Client: The site poses an awkward chemical problem. It is a helical surface where greasy side chains such as methionine, valine, leucine and phenylalanine lie among arginines, lysine, histidine and polar groups. A binder has to bury oil and answer positive charge at once. The target is cytochrome b562 from Mergibacter septicus, and the binder is a nanobody, with both chains numbered sequentially.
Target: MNLKHSAKILLACGLLSFSAFNPVMAASLDQEMYVMQTNVGGMLNATDASSFLKHLDAMKQAATVSLDLVPTSLLGKASDSAEIQDYKHGMQSFIDVLEQAETLAKNGDLEQAKAKAREVLSIRNEYHKKYR
Starting nanobody: QVQLVESGGGLVQAGGSLRLSCVVSGSVSSDNAMGWYRQAPGKQRELVAAIYFEDYTDYVDSVKGRFTISKDNAKKTVYLQMNSLKPEDTADYFCNLYGLFNPDLDVWGQGTQVTVSS

Structure prediction before any mutation:
């Protein structure tokens, strides 16, 4: 049994705990937004399901990480506040749309998958303006 | 560096029309968004209309059917056509350039006043 694998998992968890100190957490959300920025065009303009799903997976992973992060405008709010819960609801809706699009693409329906995936743009725009 | 210059505001009677323009100087990516916001005296700034990506548009409910956002990429200009104006549309109108997924991009113009008299 390799102790290094367990230590790597703990270090990742520890880094997340350490990053909860002040502006590092806000910078982490920015990093996830940059991941989304570099993948959204590839997802929406994909010409085959493999490329679509690759970009979608990167988008979904970044959104999932973002569920546990706090936008700068909400720093200092309690984790159970209405504003934090609304932000998480918006991000969950974003993820849900990506999962629906993923299912469509896996079922061979790339054009419907792309049309569904485009709905994340309106969700993102609404929550970007609320919680910049 | 990017700058936004609004124009087209003024005084208009209720039921009238105005067209606001926002000219963008500098380099703009096609995946950026442009929006019109307004702020009435004593109120918070609110989104009026946004255009993003290729052709997605959003409107606040109170202006749907009356206002139309559009763009001219060749002129680097975003327009807000405001028809059937009401006194409650009186506000300072601001153009905003932002990135849906680009946290470093958030540029505002200086605003243009729209006054709708009854």
């Amino acid at each position: 049994m390799n102790l290094k694998h367990s230590a790597k998992i703990l270090l990742a968890c520890g880094l997340l705990s350490f990053s909860a100190f002040n502006p590092v957490m806000a910078a982490s959300l920015d990093q996830e937004m940059y991941v989304m920025q570099t993948n959204v065009g590839g997802m929406l303009n994909a010409t085959d399901a493999s490329s679509f799903l690759k970009h979608l997976d990167a988008m979904k992973q970044a959104a999932t990480v973002s569920l546990d992060l706090v936008p700068t405008s909400l720093l200092g709010k309690a984790s159970d506040s209405a504003e934090i819960q609304d932000y998480k609801h918006g991000m969950q809706s974003f993820i849900d749309v990506l999962e629906q699009a993923e299912t469509l693409a896996k079922n061979g329906d790339l054009e419907q998958a792309k049309a569904k995936a485009r709905e994340v743009l309106s969700i993102r725009n609404e929550y970007h303006k609320k919680y910049r | 560096q990017v700058q936004l210059v609004e124009s087209g505001g003024g005084l208009v009677q209720a039921g009238g029309s105005l067209r606001l323009s926002c000219v963008v100087s500098g380099s703009v990516s096609s995946d950026n968004a442009m929006g019109w916001y307004r702020q009435a005296p004593g109120k918070q700034r609110e989104l009026v209309a946004a255009i993003y990506f290729e052709d997605y548009t959003d409107y606040v409910d109170s202006v749907k059917g009356r206002f139309t956002i559009s763009k001219d990429n060749a002129k680097k200009t975003v327009y807000l056509q405001m028809n059937s104006l009401k006194p409650e549309d009186t506000a300072d109108y601001f153009c905003n350039l932002y990135g849906l997924f680009n946290p470093d991009l958030d540029v505002w113009g200086q605003g243009t006043q729209v006054t709708v008299s009854s």

Consultant: Everything here is computed, structures and outcomes alike: a structure prediction model's view of the interface labels each change, and no assay has tested it. In the starting model, binder F101 in CDR3 fills the greasy patch around the target's M36, V40 and F94. Binder D55 in CDR2 and D106 in CDR3 pair with the target's R118 and R132.

Client: In the first round, the mutations are D31S in CDR1 and D104T in CDR3. How do they fare?

Consultant: The pair far underperforms the parent sequence in silico, so the parent stays. Binder D31 only grazes the target's Q37, while D104 hydrogen-bonds to the target's Y34. The variant's placement is too uncertain to read new contacts. Losing the acid at 104 may cost that bond, but the two changes aren't separated.

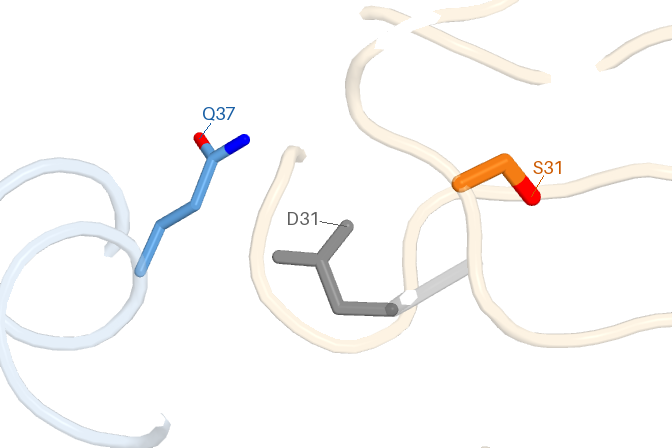
D31S beside the target's Q37, laid onto the earlier design's pose, with the old side chain gray, the new one orange and target residues blue. Dashes in these pictures mark polar contacts in a single prediction; the text counts only contacts that most of the models share.

Client: The next round combines Y52R in CDR2 with D104N in CDR3. What happens?

Consultant: In silico, this also falls far below the parent sequence, which remains in place. Binder Y52 lies against the target's L121 and N125 and hydrogen-bonds to S122; D104 again holds Y34. Neither replacement settles reliably. Arginine brings positive charge towards a surface that already has the target's K129, a plausible penalty, though D104N may share the blame.

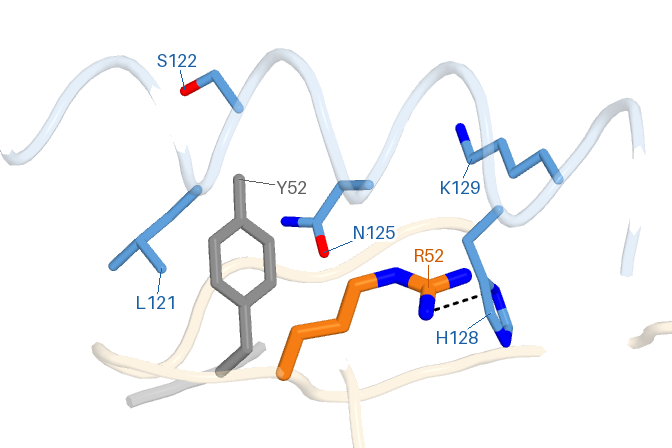
Y52R near the target's L121, S122, N125, H128 and K129.

Client: What about D55E with D58G, both in CDR2?

Consultant: They underperform in silico, by a plain margin rather than a large one, and are not kept. Binder D55 forms a salt bridge with the target's R118, and D58 hydrogen-bonds to N125. E55 keeps the negative charge, whereas G58 has no side chain to replace the lost bond. That loss probably matters, but the model gives no dependable new contacts to confirm it.

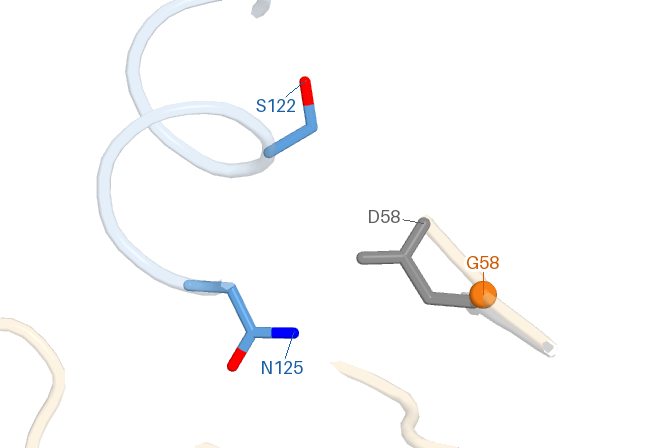
D58G near the target's S122 and N125.

Client: Y52R returns in the following round, now with N102D in CDR3. Does the new partner change the result?

Consultant: No; the pair far underperforms the unchanged parent sequence in silico. Binder Y52 has the L121, S122 and N125 contacts already described, and N102 rests on the target's Q37. Both new side chains lack a trustworthy position. A charged residue in place of Y52 again looks unfavorable, but N102D also changes charge, so the fault can't be assigned.

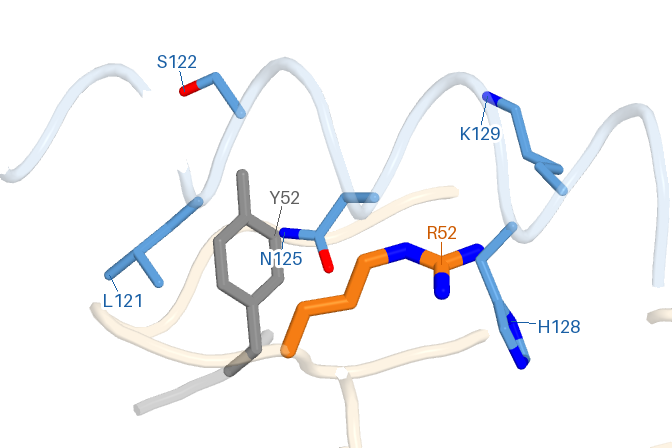
Y52R near the target's L121, S122, N125, H128 and K129.

Client: Now N96M and P103L, both in CDR3?

Consultant: Far worse than the parent sequence in silico, so neither is carried forward. Binder N96 has no steady target contact to lose, while P103 sits against the target's D30 and Y34. With the variant's pose unresolved, the contacts don't show why adding two greasy side chains fails.

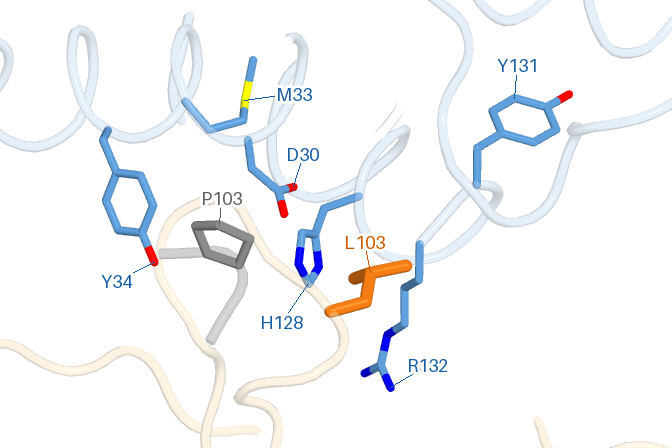
P103L near the target's D30, M33, Y34, H128, Y131 and R132, laid onto the earlier design's pose.

Client: The next mutations are D31N in CDR1 and P103R in CDR3. Could a positive charge near the target's D30 help?

Consultant: The prediction says otherwise: the pair far underperforms in silico, and the parent sequence is kept. Binder D31 barely meets Q37, and P103 covers D30 and Y34. R103 could in principle attract D30, but no reliable pose shows it doing so. The contacts leave the failure unexplained.

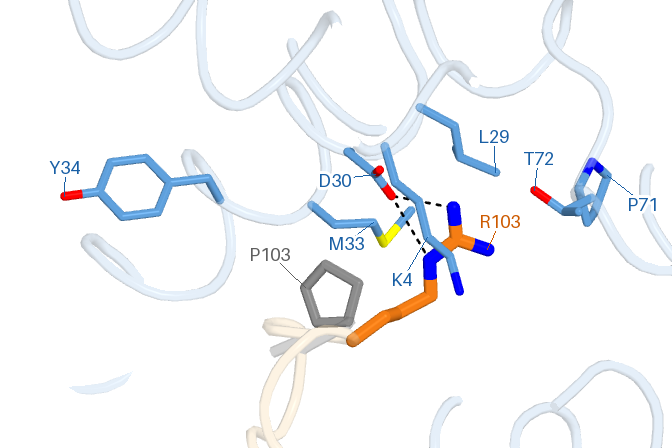
P103R near the target's K4, L29, D30, M33, Y34, P71 and T72.

Client: How does Y52N in CDR2 do alongside Y98F in CDR3?

Consultant: It far underperforms in silico, leaving the parent sequence as it was. Binder Y52 combines its packing on L121 and N125 with a hydrogen bond to S122. Binder Y98 hydrogen-bonds to N125 and packs against H128. The new arrangement isn't resolved. N52 is smaller and offers less surface for packing, while F98 lacks the hydroxyl; either loss could contribute.

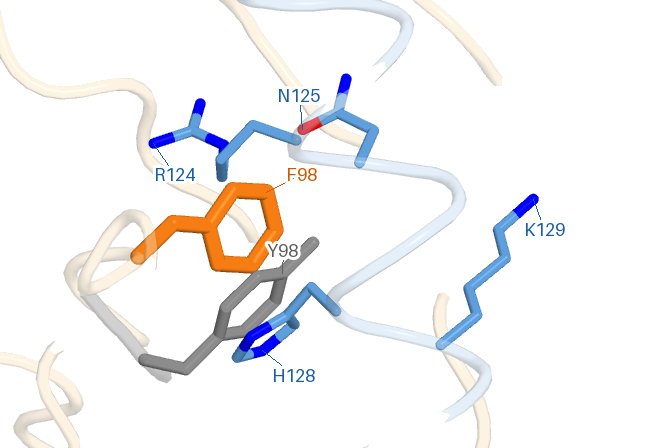
Y98F near the target's R124, N125, H128 and K129.

Client: And D58A in CDR2 with N102I in CDR3?

Consultant: This round ends far behind the parent sequence in silico, so both mutations are dropped. Binder D58 hydrogen-bonds to the target's N125, and N102 packs on Q37. A58 can't make a side-chain hydrogen bond, and I102 puts a greasy group by a polar partner. Both may hurt, but the uncertain pose can't divide the effect.

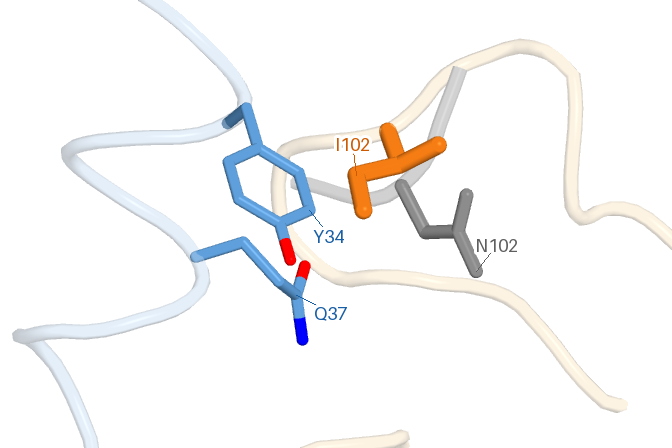
N102I near the target's Y34 and Q37.

Client: Consider Y56F in CDR2 and F101W in CDR3. Both keep an aromatic ring.

Consultant: Together they underperform in silico, plainly but not drastically, and the parent sequence stands. Binder Y56 packs on the target's R118 and L121; F101 fills the patch formed by M36, Q37, V40, F94 and R124. Tryptophan's greater bulk may fit that patch less well, but the pose is unclear and Y56F changes at the same time.

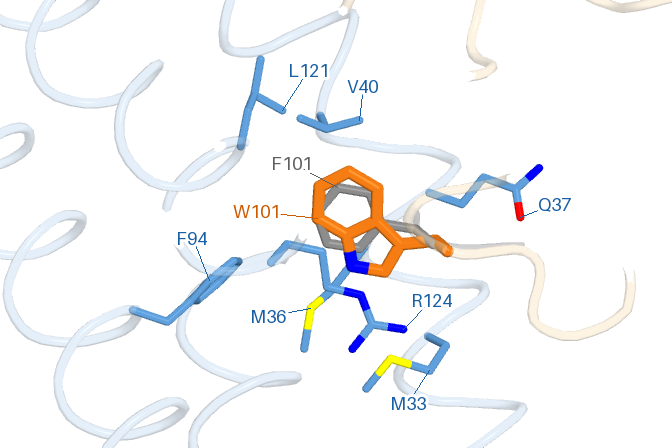
F101W near the target's M33, M36, Q37, V40, F94, L121 and R124.

Client: The next pair is Y52I in CDR2 and N102T in CDR3. Where does it land?

Consultant: It outperforms the parent sequence in silico, so I52 and T102 are carried forward. I52 still packs on the target's N125 but gives up L121 and the S122 hydrogen bond; T102 stays against Q37. Elsewhere, binder Y37 gains a hydrogen bond to R132, and D58 a salt bridge with K129. Those polar gains may outweigh the losses, though neither mutation can claim the credit alone.

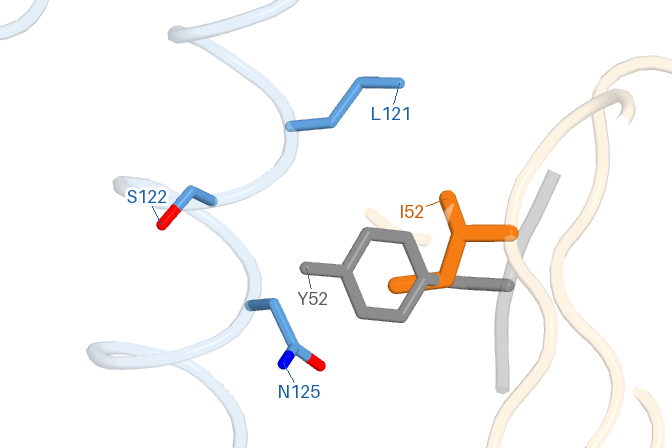
Y52I near the target's L121, S122 and N125.

Client: From that new parent, what do D55R in CDR2 and F101Y in CDR3 do?

Consultant: They far underperform in silico and are not retained. Binder D55 pairs with the target's R118, whereas R55 would bring like charge to it. Binder F101 now also reaches M33, and its backbone hydrogen-bonds to Q37. The variant's contacts are unreliable. Charge reversal at 55 is a likely problem, but F101Y may add its own.

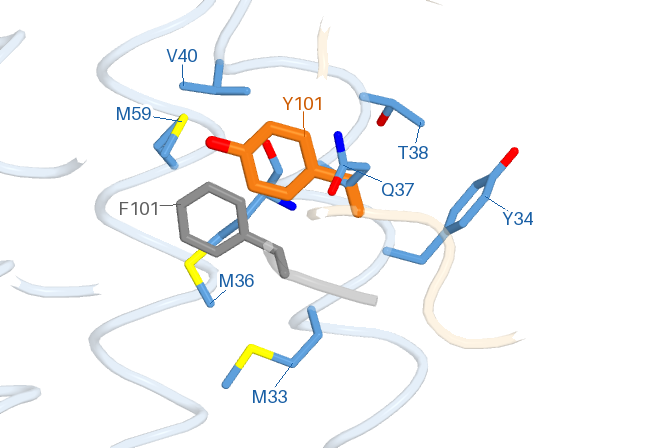
F101Y near the target's M33, Y34, M36, Q37, T38, V40 and M59, laid onto the earlier design's pose.

Client: Next come N32L in CDR1 and F53G in CDR2. Does removing that phenylalanine matter?

Consultant: The pair far underperforms the parent sequence in silico, and nothing changes hands. Binder F53 packs on the target's G41, L44 and N45, while N32 only skims Q37. No secure placement emerges for either replacement. Glycine strips away F53's greasy side chain, which probably weakens packing, but N32L is not tested separately.

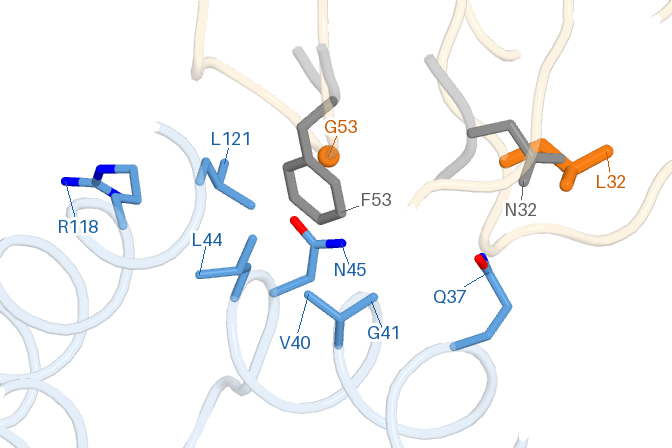
N32L and F53G near the target's Q37, V40, G41, L44, N45, R118 and L121.

Client: What if F53 becomes serine in CDR2, with L100F in CDR3?

Consultant: That too far underperforms in silico; the parent keeps F53 and L100. This time the model shows a shifted pose. S53 merely grazes Q37, V40 and G41, while F100 moves onto M33, M36, V40 and F94, the greasy patch F101 occupies in the parent. Binder contacts from Y37 to R132 and I52 to N125 disappear. The larger ring at 100 may drive the shift, but F53S is present too.

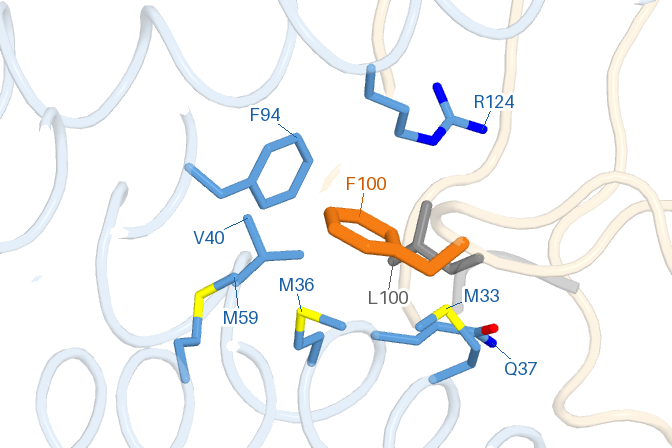
L100F near the target's M33, M36, Q37, V40, M59, F94 and R124, with the old binder laid onto the new pose.

Client: N96D and D106E in CDR3 come next. How do they compare?

Consultant: They outperform the parent sequence in silico, and both D96 and E106 join it. Beforehand, binder N96 hydrogen-bonds to the target's R132 and D106 forms a salt bridge with it. Oddly, neither new side chain shows a steady contact in this model. F101 gains M59, while T102 gains M33 and Y34. The edited positions' own contacts don't explain the improvement.

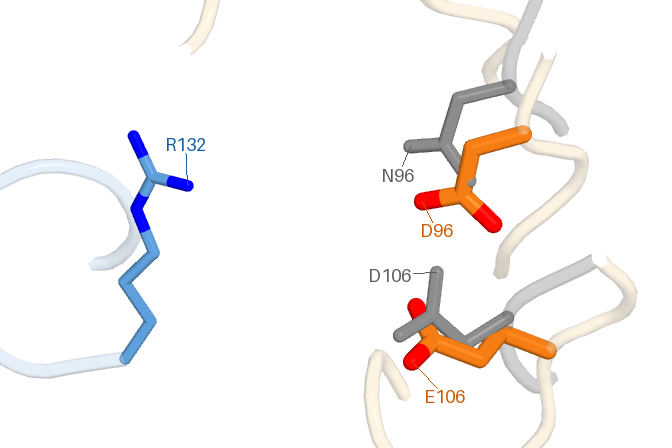
N96D and D106E near the target's R132.

Client: And D31E in CDR1 with F53L in CDR2, starting from that parent?

Consultant: This combination outperforms it in silico, so E31 and L53 are kept. Binder D31's backbone hydrogen bond to Q37 gives way to a light touch from E31, but S30's backbone and N32 now hydrogen-bond to Q37. F53 leaves G41, L44 and N45; L53 packs on L121. Leucine preserves a greasy side chain in a smaller form, which may suit this spot, though the benefit belongs to the pair.

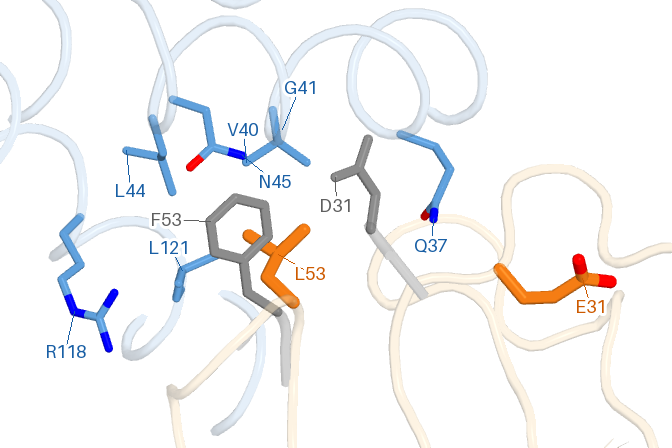
D31E and F53L near the target's Q37, V40, G41, L44, N45, R118 and L121.

Client: What does D96N do when G99T accompanies it in CDR3?

Consultant: It far underperforms in silico, so D96 and G99 remain. In the current parent, binder D96 forms a salt bridge with the target's R132; N96 has no steady contact. G99 and T99 both just brush Q37. Losing negative charge opposite R132 is a reasonable explanation, but G99T could also contribute.

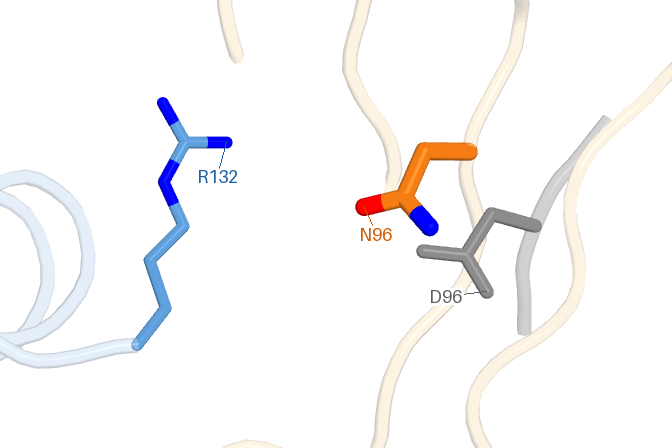
D96N near the target's R132.

Client: Then Y98L and F101Y, both in CDR3?

Consultant: The pair far underperforms the parent sequence in silico and is set aside. Binder Y98 packs on the target's H128; F101 fills the patch around M33, M36, V40 and F94, with backbone hydrogen bonds to Q37 and R124. The replacements find no dependable pose. Tyrosine adds a polar hydroxyl in a largely greasy setting, a possible cost, while L98 removes an aromatic ring.

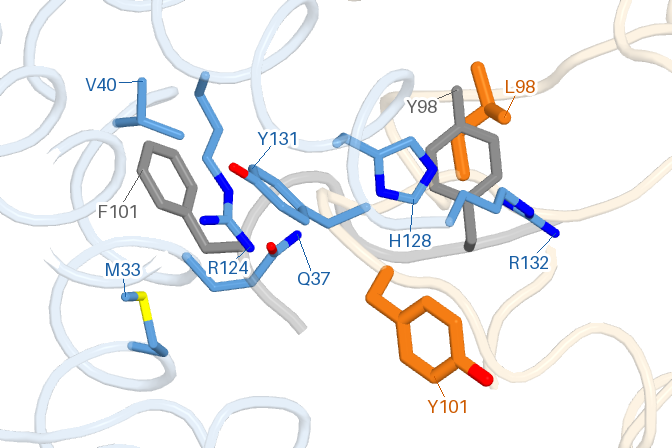
Y98L and F101Y near the target's M33, Q37, V40, R124, H128, Y131 and R132, laid onto the earlier design's pose.

Client: Which sequence stands at the end?

Consultant: The overall best carries D31E, Y52I, F53L, N96D, N102T and D106E, and far outperforms the starting design in silico.
Final nanobody: QVQLVESGGGLVQAGGSLRLSCVVSGSVSSENAMGWYRQAPGKQRELVAAIILEDYTDYVDSVKGRFTISKDNAKKTVYLQMNSLKPEDTADYFCDLYGLFTPDLEVWGQGTQVTVSS

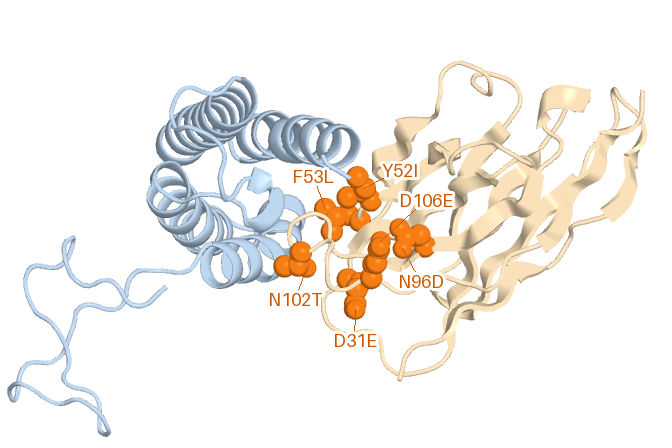
The whole final complex, with the target pale blue, the binder pale orange and side chains that differ from the start shown as orange spheres.

Client: What does this target want from a binder?

Consultant: The predictions favor a greasy, aromatic anchor at binder F101, set among the target's M33, M36, V40 and F94. Tyrosine and tryptophan there both lose, though always with a partner mutation. L100 supports the anchor by packing on L121, R124 and N125; the one larger replacement comes with a shifted pose.

Around that core, the predictions favor acids facing the target's positive charges: D55 towards R118, D58 towards K129, and D96 and E106 towards R132. D58 also hydrogen-bonds to N125. Avoid reversing the charge at 55 or stripping the side chain at 58, while remembering that those tests are paired.

In CDR2, a medium-sized greasy residue is favored at 52 and 53: isoleucine and leucine appear in winning pairs, while arginine or asparagine at 52, and glycine or serine at 53, appear in losing ones. At 102, threonine beside Q37 is favored over aspartate or isoleucine, again without isolated proof. Keeping Y98 near H128 and P103 is prudent, since every pair changing either does far worse. D104 is less clear: replacing it coincides with large losses, yet in the final model it sits near the target's like-charged D30. Test such positions singly before treating them as rules.